Recognition of a fimbrial protein by an antibody Fv

A site made of loops and short stretches of strand poses a mixed chemical problem. Charged side chains, exposed peptide groups and small nonpolar patches lie close together, and a binder has to cover the nonpolar parts while compensating the polar ones for the water they lose. Here the site belonged to a fimbrial protein from Enterobacteriaceae, and the binder was an antibody Fv.

Target sequence: MAREKSFIINLQDCGTDVSTVDVTFSGTPDGVQSEMLSIESGMDAASGLAIAILDDAKILIPLNQASKDYSLHSGKVPLTFYAQLRPVNSDVQSGKVNASATFVLHYD

Starting design: VH: QVQLVQSGAEVKKPGASVKVSCKASGYNFLSYITQWVRQAPGQGLEWMGEIYPVIDETEYTENFKDRVTMTRDTSTSTVYMELSSLRSEDTAVYYCARTDIYRPPTYGYDVWGQGTLVTVSS VL: DIQMTQSPSSLSASVGDRVTITCGASENIGNYLNWYQQKPGKAPKLLIYGASYLKDGVPSRFSGSGSGTDFTLTISSLQPEDFATYYCQNTHGNHDTFGQGTKVEIK

Modelled complex:
């Protein structure tokens, strides 16, 4: 979709004792929409935009907060997410979009 | 006022191409997704694809991805849809519409162009 | 792509009748479901977004309900100006998809 791009975190060789996992995406929040990931500023950078990270149901995962629980099983477990570029103010300028986030998995 | 104004009707021969324009006014078209939907005579609505003008990103349905190209001109706030290798089955009204992503959950198409009739006949 | 199936494909009703149109999705789409009205020769018009939210300016006799896979558009008291074709639309999938349409005719 032009409105969003999917990405996958592949879990492999999960142990038999683990039943669920959640993920926390960490990064610099947008100054106004703190649940969304900031994009890098600069002369060639787009402005007035931020990145919403969505779960497999396309529900927002707030930045720096745990996702819903995902069920695990032995073998490969693909976790699907979406990155969606959203306007966050009325003065949107086109340009380069670069951002970074880290993620932490929490097994239960 | 918020509106989308499309180019006029076209008559084409099989094998030709058509390029339909959709000019936005009354809003910042960079902030909205522009959609393209067609409707053959007496038929339902068929989604063709979308463009996000701020990043020049497109997505097309499988049926059209080899024949359709969507582009934009930021200086004129205009989106273009070009359909190549036309067949008689491509005879339809072609609509542009907009979707915002500010107001989940819907992605509703809240503003539509007036439609452009493209007739493909030999 | 997610298939959207409307029922019925057409119906006839009298002014004042309650009209119900259903839409089924081939997989769970949450509330990512919109309803449109289209009159002959005109572009579609958004009525309901997010399954149940009435667009500004749409008469309150229109309502939407459902989530997941089963959705309903209701016209509580049909008016002469409601003669039209109605479409549901999925916006949850990788591609937006429309139902085949329901034509509403006034008896």

All structures were computed, and every change in binding described here was a prediction rather than a measurement. Numbering runs sequentially along each chain. Binder residues are labelled heavy or light, and the rest belong to the target.

Round 1 applied heavy E50I/Y52I to the starting design. In CDR-H2, the glutamate had formed a salt bridge with target R3 and hydrogen bonds to the backbone of A2 and R3, while the tyrosine had rested against A2 and L85 and bonded to the L85 backbone. Predicted binding was reduced. Heavy I50 lay against R3, heavy I52 only grazed the target, and heavy E59 lost hold of M1. Nonpolar contact probably could not repay the missing polar bonds.

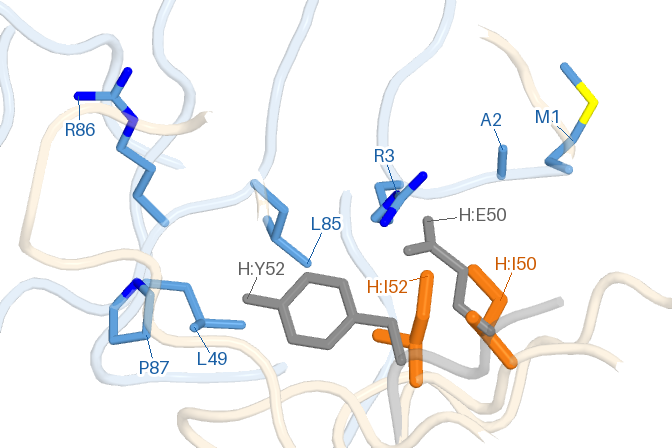
Heavy E50I/Y52I near target A2, R3 and L85, with old side chains in gray, new ones in orange and target residues in blue. In every panel, a dashed line is a polar contact in that particular model; the text goes by what most predictions agree on, which may be fewer bonds.

Round 2 tried heavy L30F/I101R. The CDR-H1 leucine had touched target V92, and the CDR-H3 isoleucine Q84 and P87. Predicted binding was essentially unchanged. The phenylalanine reached S94 as well as V92, the arginine kept only P87, and heavy Y102 slipped off P87. Small gains and losses may have cancelled.

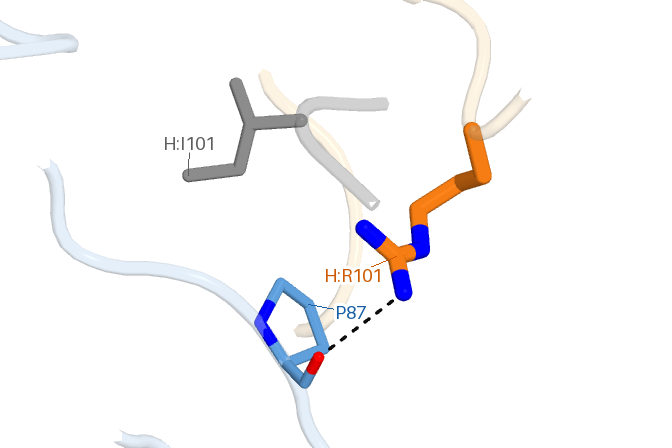
Heavy I101R beside target P87, with the old binder laid onto the new pose.

In round 3, heavy Y107F was paired with light Y32D. The heavy tyrosine had lain against target R3 and hydrogen-bonded to Q84, and the light one, in CDR-L1, had bonded to the K58 backbone. The variant came out far behind in the prediction. It could not be placed reliably on the target, so its contacts were unknown. Losing either tyrosine's hydrogen bond, or bringing a carboxylate near target D56, could have been responsible.

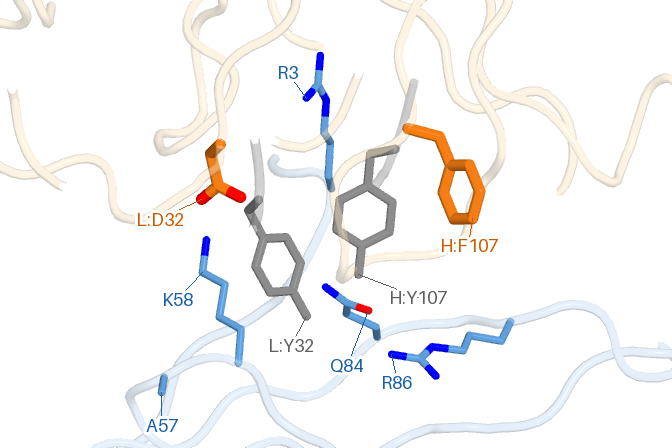
Heavy Y107F and light Y32D with target R3, K58 and Q84.

Round 4 introduced heavy E50S/V54S, replacing the salt-bridge partner of target R3 and a CDR-H2 valine that had sat against L49 and S94. This design was predicted to bind more weakly. Heavy S50 made no lasting contact, and heavy S54 formed a backbone hydrogen bond with G95. That bond, and another from light G93 to R3, apparently did not make up for the lost charge pair and nonpolar packing.

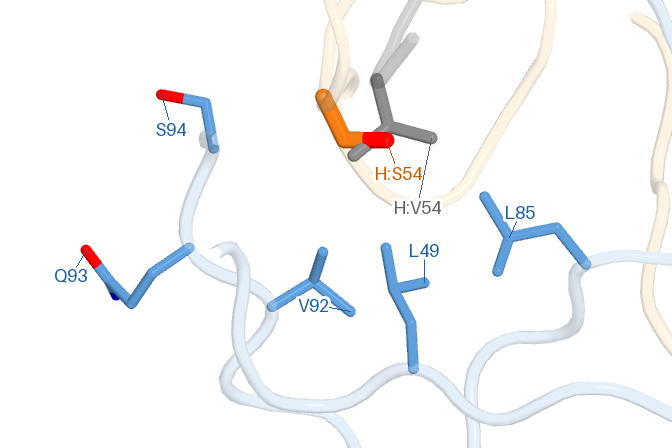
Heavy V54S with target L49, V92 and S94.

Round 5 combined heavy P104L with light D96H. The CDR-H3 proline had only brushed target R86, whereas the CDR-L3 aspartate had made a second salt bridge to R3. Predicted binding was greatly reduced, and no dependable complex emerged. Removing a countercharge from R3 was a plausible cause, although the proline mutation could also have disturbed its loop.

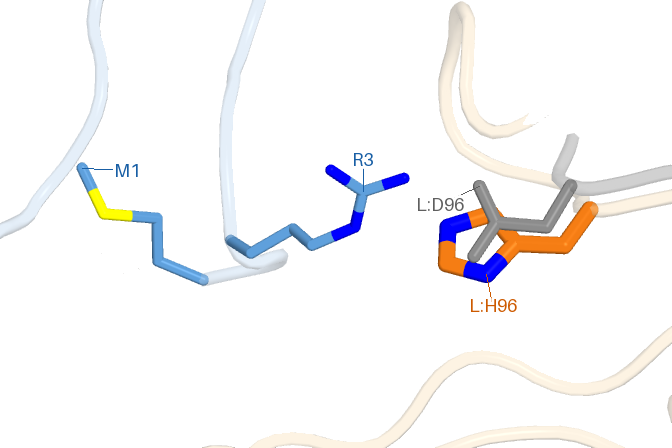
Light D96H with target M1 and R3.

Round 6 made heavy P104T/T106G, changing the same proline by target R86 and a threonine with no persistent contact. The result was far inferior by the score, and its binding geometry was uncertain. Direct contacts did not explain this. Because proline restricts a backbone and glycine frees it, the pair may have loosened CDR-H3.

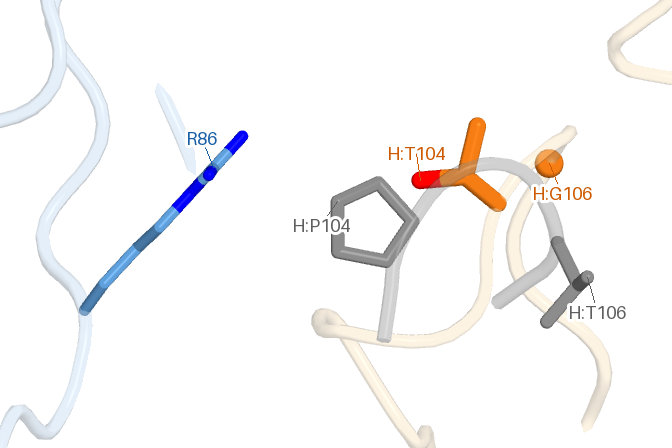
Heavy P104T/T106G near target R86.

Round 7 tested light G30Y/G93S. The CDR-L1 glycine had made no stable contact, and the CDR-L3 glycine had just skimmed target M1 and K58. The design came out ahead in the prediction and replaced the starting design as the current lead. The tyrosine lay against D56 and A57 and hydrogen-bonded to D56, while the serine remained marginal. Light Y32 and light H92 gained bonds to the backbone of the same target loop, although heavy E50 lost its bond to A2 and heavy E57 its salt bridge to K5. Fuller coverage of that loop was the likely benefit, but neither mutation was tested alone.

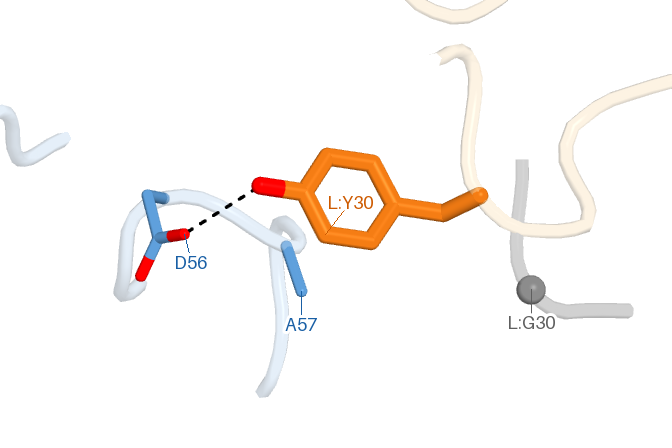
Light G30Y with target D56 and A57.

Round 8 put heavy Y52L/I55H into this new lead. Both old side chains had touched target L85, the tyrosine also bonding to its backbone. The variant was inferior by the score. The leucine kept only a contact with A2, while the histidine touched L85 and V97. New polar contacts appeared elsewhere, but they seemingly did not outweigh the tyrosine's grip on L85.

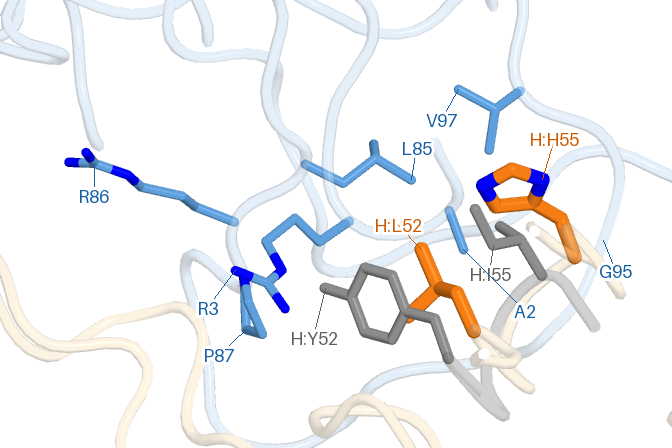
Heavy Y52L/I55H with target A2, L85 and V97.

In round 9, heavy I55T/I101L replaced isoleucines that had rested on target L85 and P87, respectively. The prediction put it about level with the current lead. Both new side chains made only glancing contact, and heavy E57 regained its salt bridge to K5, which may have offset the looser packing.

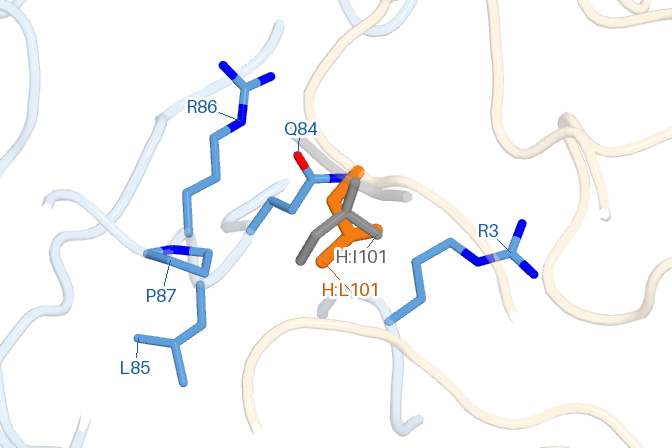
Heavy I101L with target R3 and Q84 to P87.

Round 10 made the single mutation light H92F in CDR-L3. The histidine had bonded to the backbone of target D56, leaned on K58 and bonded to K58 through its own backbone. Predicted binding was improved, and this became the current lead. The phenylalanine gave up the D56 bond, kept the backbone bond and covered both A57 and K58. A larger, nonpolar ring probably suited the alanine methyl group and the hydrocarbon stem of the lysine.

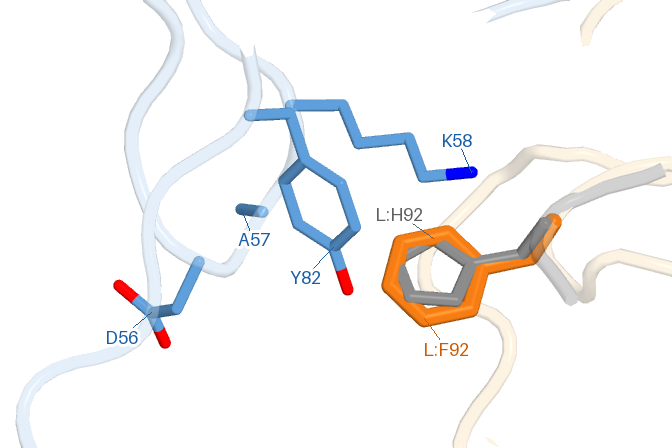
Light H92F with target D56, A57 and K58.

Round 11 examined heavy Y52V alone, at the tyrosine that spanned target A2 and L85. The variant was predicted to bind more weakly. Valine kept A2 but lost both the packing and the hydrogen bond at L85, and new bonds elsewhere to S90 and G95 did not compensate. As with isoleucine and leucine, an aliphatic side chain appeared to lack the necessary reach and hydroxyl group.

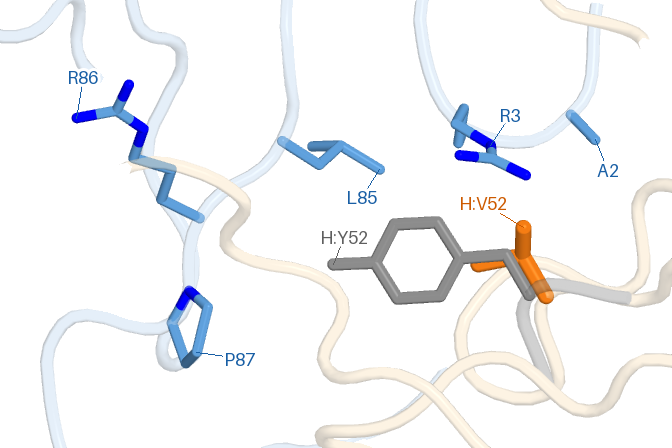
Heavy Y52V with target A2 and L85.

Round 12 brought in heavy S31L/I55T, where the CDR-H1 serine had touched target P87 and the isoleucine L85. It came out behind in the prediction. The leucine reached V92 as well as P87, while the threonine scarcely met L85. Poorer cover of L85 may have contributed, but heavy I55T had also been part of the neutral pair in round 9, so the cause remained unsettled.

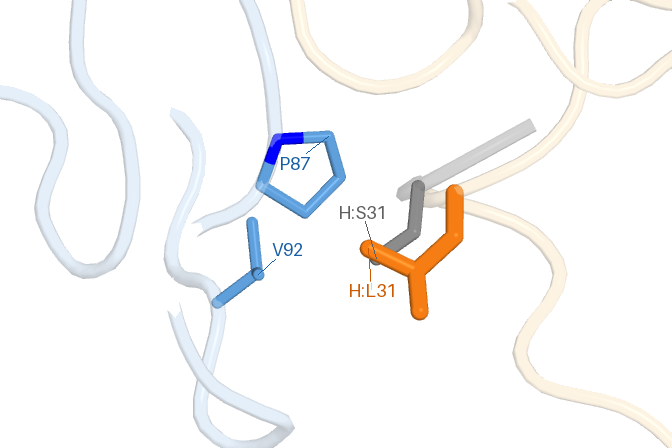
Heavy S31L with target P87 and V92.

Round 13 tried light F92S, at the ring that lay over target A57 and K58. Predicted binding was sharply reduced. Serine preserved the backbone hydrogen bond to K58 but none of the packing, which strongly suggested that the value of this position lay in its side chain.

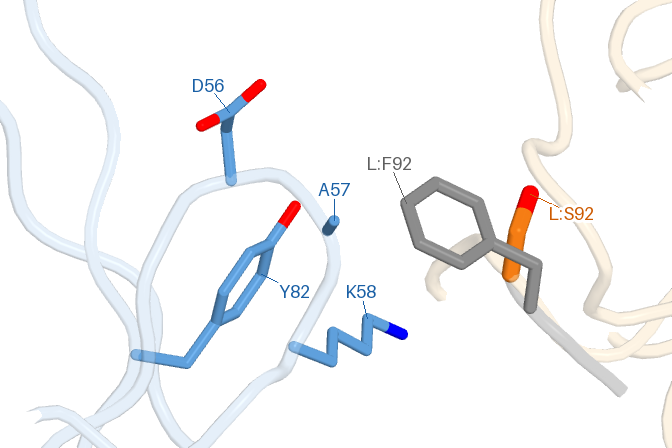
Light F92S with target D56, A57 and K58.

Round 14 joined heavy N28F to light F92L. The CDR-H1 asparagine had bonded to the backbone of target V92, and the phenylalanine had covered A57 and K58. The design was far inferior by the score. Light L92 held K58 but not A57, and heavy F28 rested on S90 without a hydrogen bond. Either loss could have mattered, despite contacts gained elsewhere.

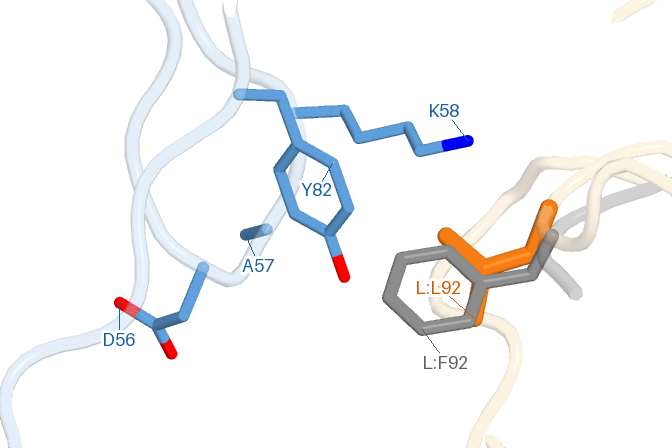
Light F92L with target D56, A57 and K58.

Round 15 combined heavy I101L with light K55Q. In the current lead the isoleucine had only skirted target R3 and Q84 to R86, and the CDR-L2 lysine had made no regular contact. The variant was predicted to bind more tightly, and both mutations were carried forward. The leucine remained peripheral and the glutamine found no steady partner, but heavy S31 gained contact with V92 and heavy Y102 bonded to the N89 backbone. An indirect adjustment of the loops was possible, though neither mutation could be credited alone.

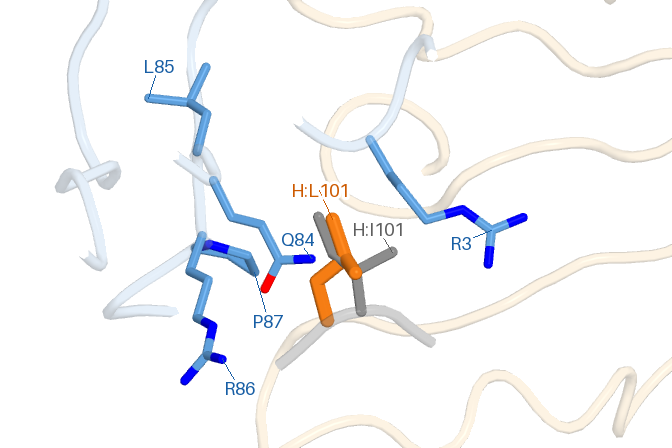
Heavy I101L among target Q84, L85, R86 and P87.

Round 16 tested heavy N28I/V54N. The asparagine had bonded to the backbone of target S90 and V92, and the valine had nestled against L49 and S94. The variant fell far behind in the prediction and had no trustworthy placement. Each mutation plausibly mismatched its surroundings, one removing a hydrogen-bonding amide and the other putting an amide on a largely nonpolar patch.

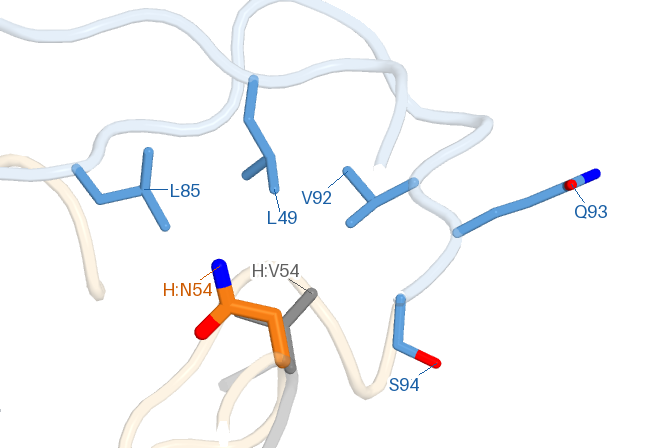
Heavy V54N near target L49 and S94, with the variant laid onto the earlier design's pose.

The best design overall was that of round 15, which carried heavy I101L and light G30Y/K55Q/H92F/G93S. It came out far ahead of the starting design in the prediction, with a confidently modelled interface.

Final design: VH: QVQLVQSGAEVKKPGASVKVSCKASGYNFLSYITQWVRQAPGQGLEWMGEIYPVIDETEYTENFKDRVTMTRDTSTSTVYMELSSLRSEDTAVYYCARTDLYRPPTYGYDVWGQGTLVTVSS VL: DIQMTQSPSSLSASVGDRVTITCGASENIYNYLNWYQQKPGKAPKLLIYGASYLQDGVPSRFSGSGSGTDFTLTISSLQPEDFATYYCQNTFSNHDTFGQGTKVEIK

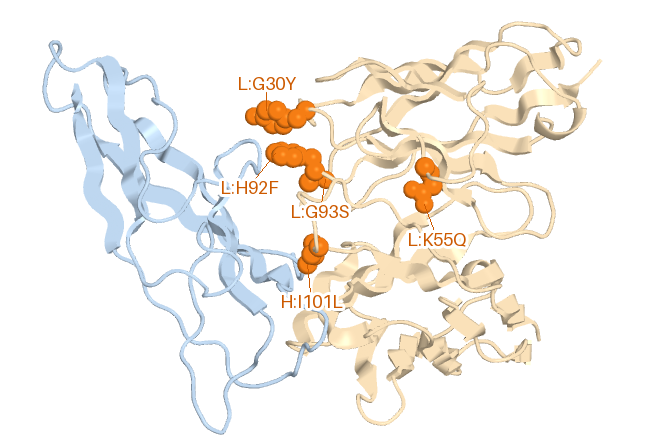
The whole final complex, with the target in pale blue, the binder in pale orange and side chains that differ from the start as orange spheres.

Taken together, the predictions favored a binder that met target R3 with carboxylates at heavy 50 and light 96, and covered the D56 to K58 loop with aromatic rings: tyrosines at light 30 and light 32 and phenylalanine at light 92. They also favored tyrosines at heavy 52 and heavy 107 to bond with L85 and Q84, a small nonpolar residue at heavy 54 against L49, and an amide at heavy 28 for the backbone of S90 and V92. The evidence was firmest for heavy 52 and light 92, where single mutations isolated the effect, while heavy 30 and heavy 101 appeared more tolerant. The changes to avoid were stripping countercharges from R3, shrinking the aromatic side chains, trading hydrogen bonds at heavy 28 or heavy 52 for plain hydrocarbon, and replacing heavy P104 and heavy T106 with more flexible residues.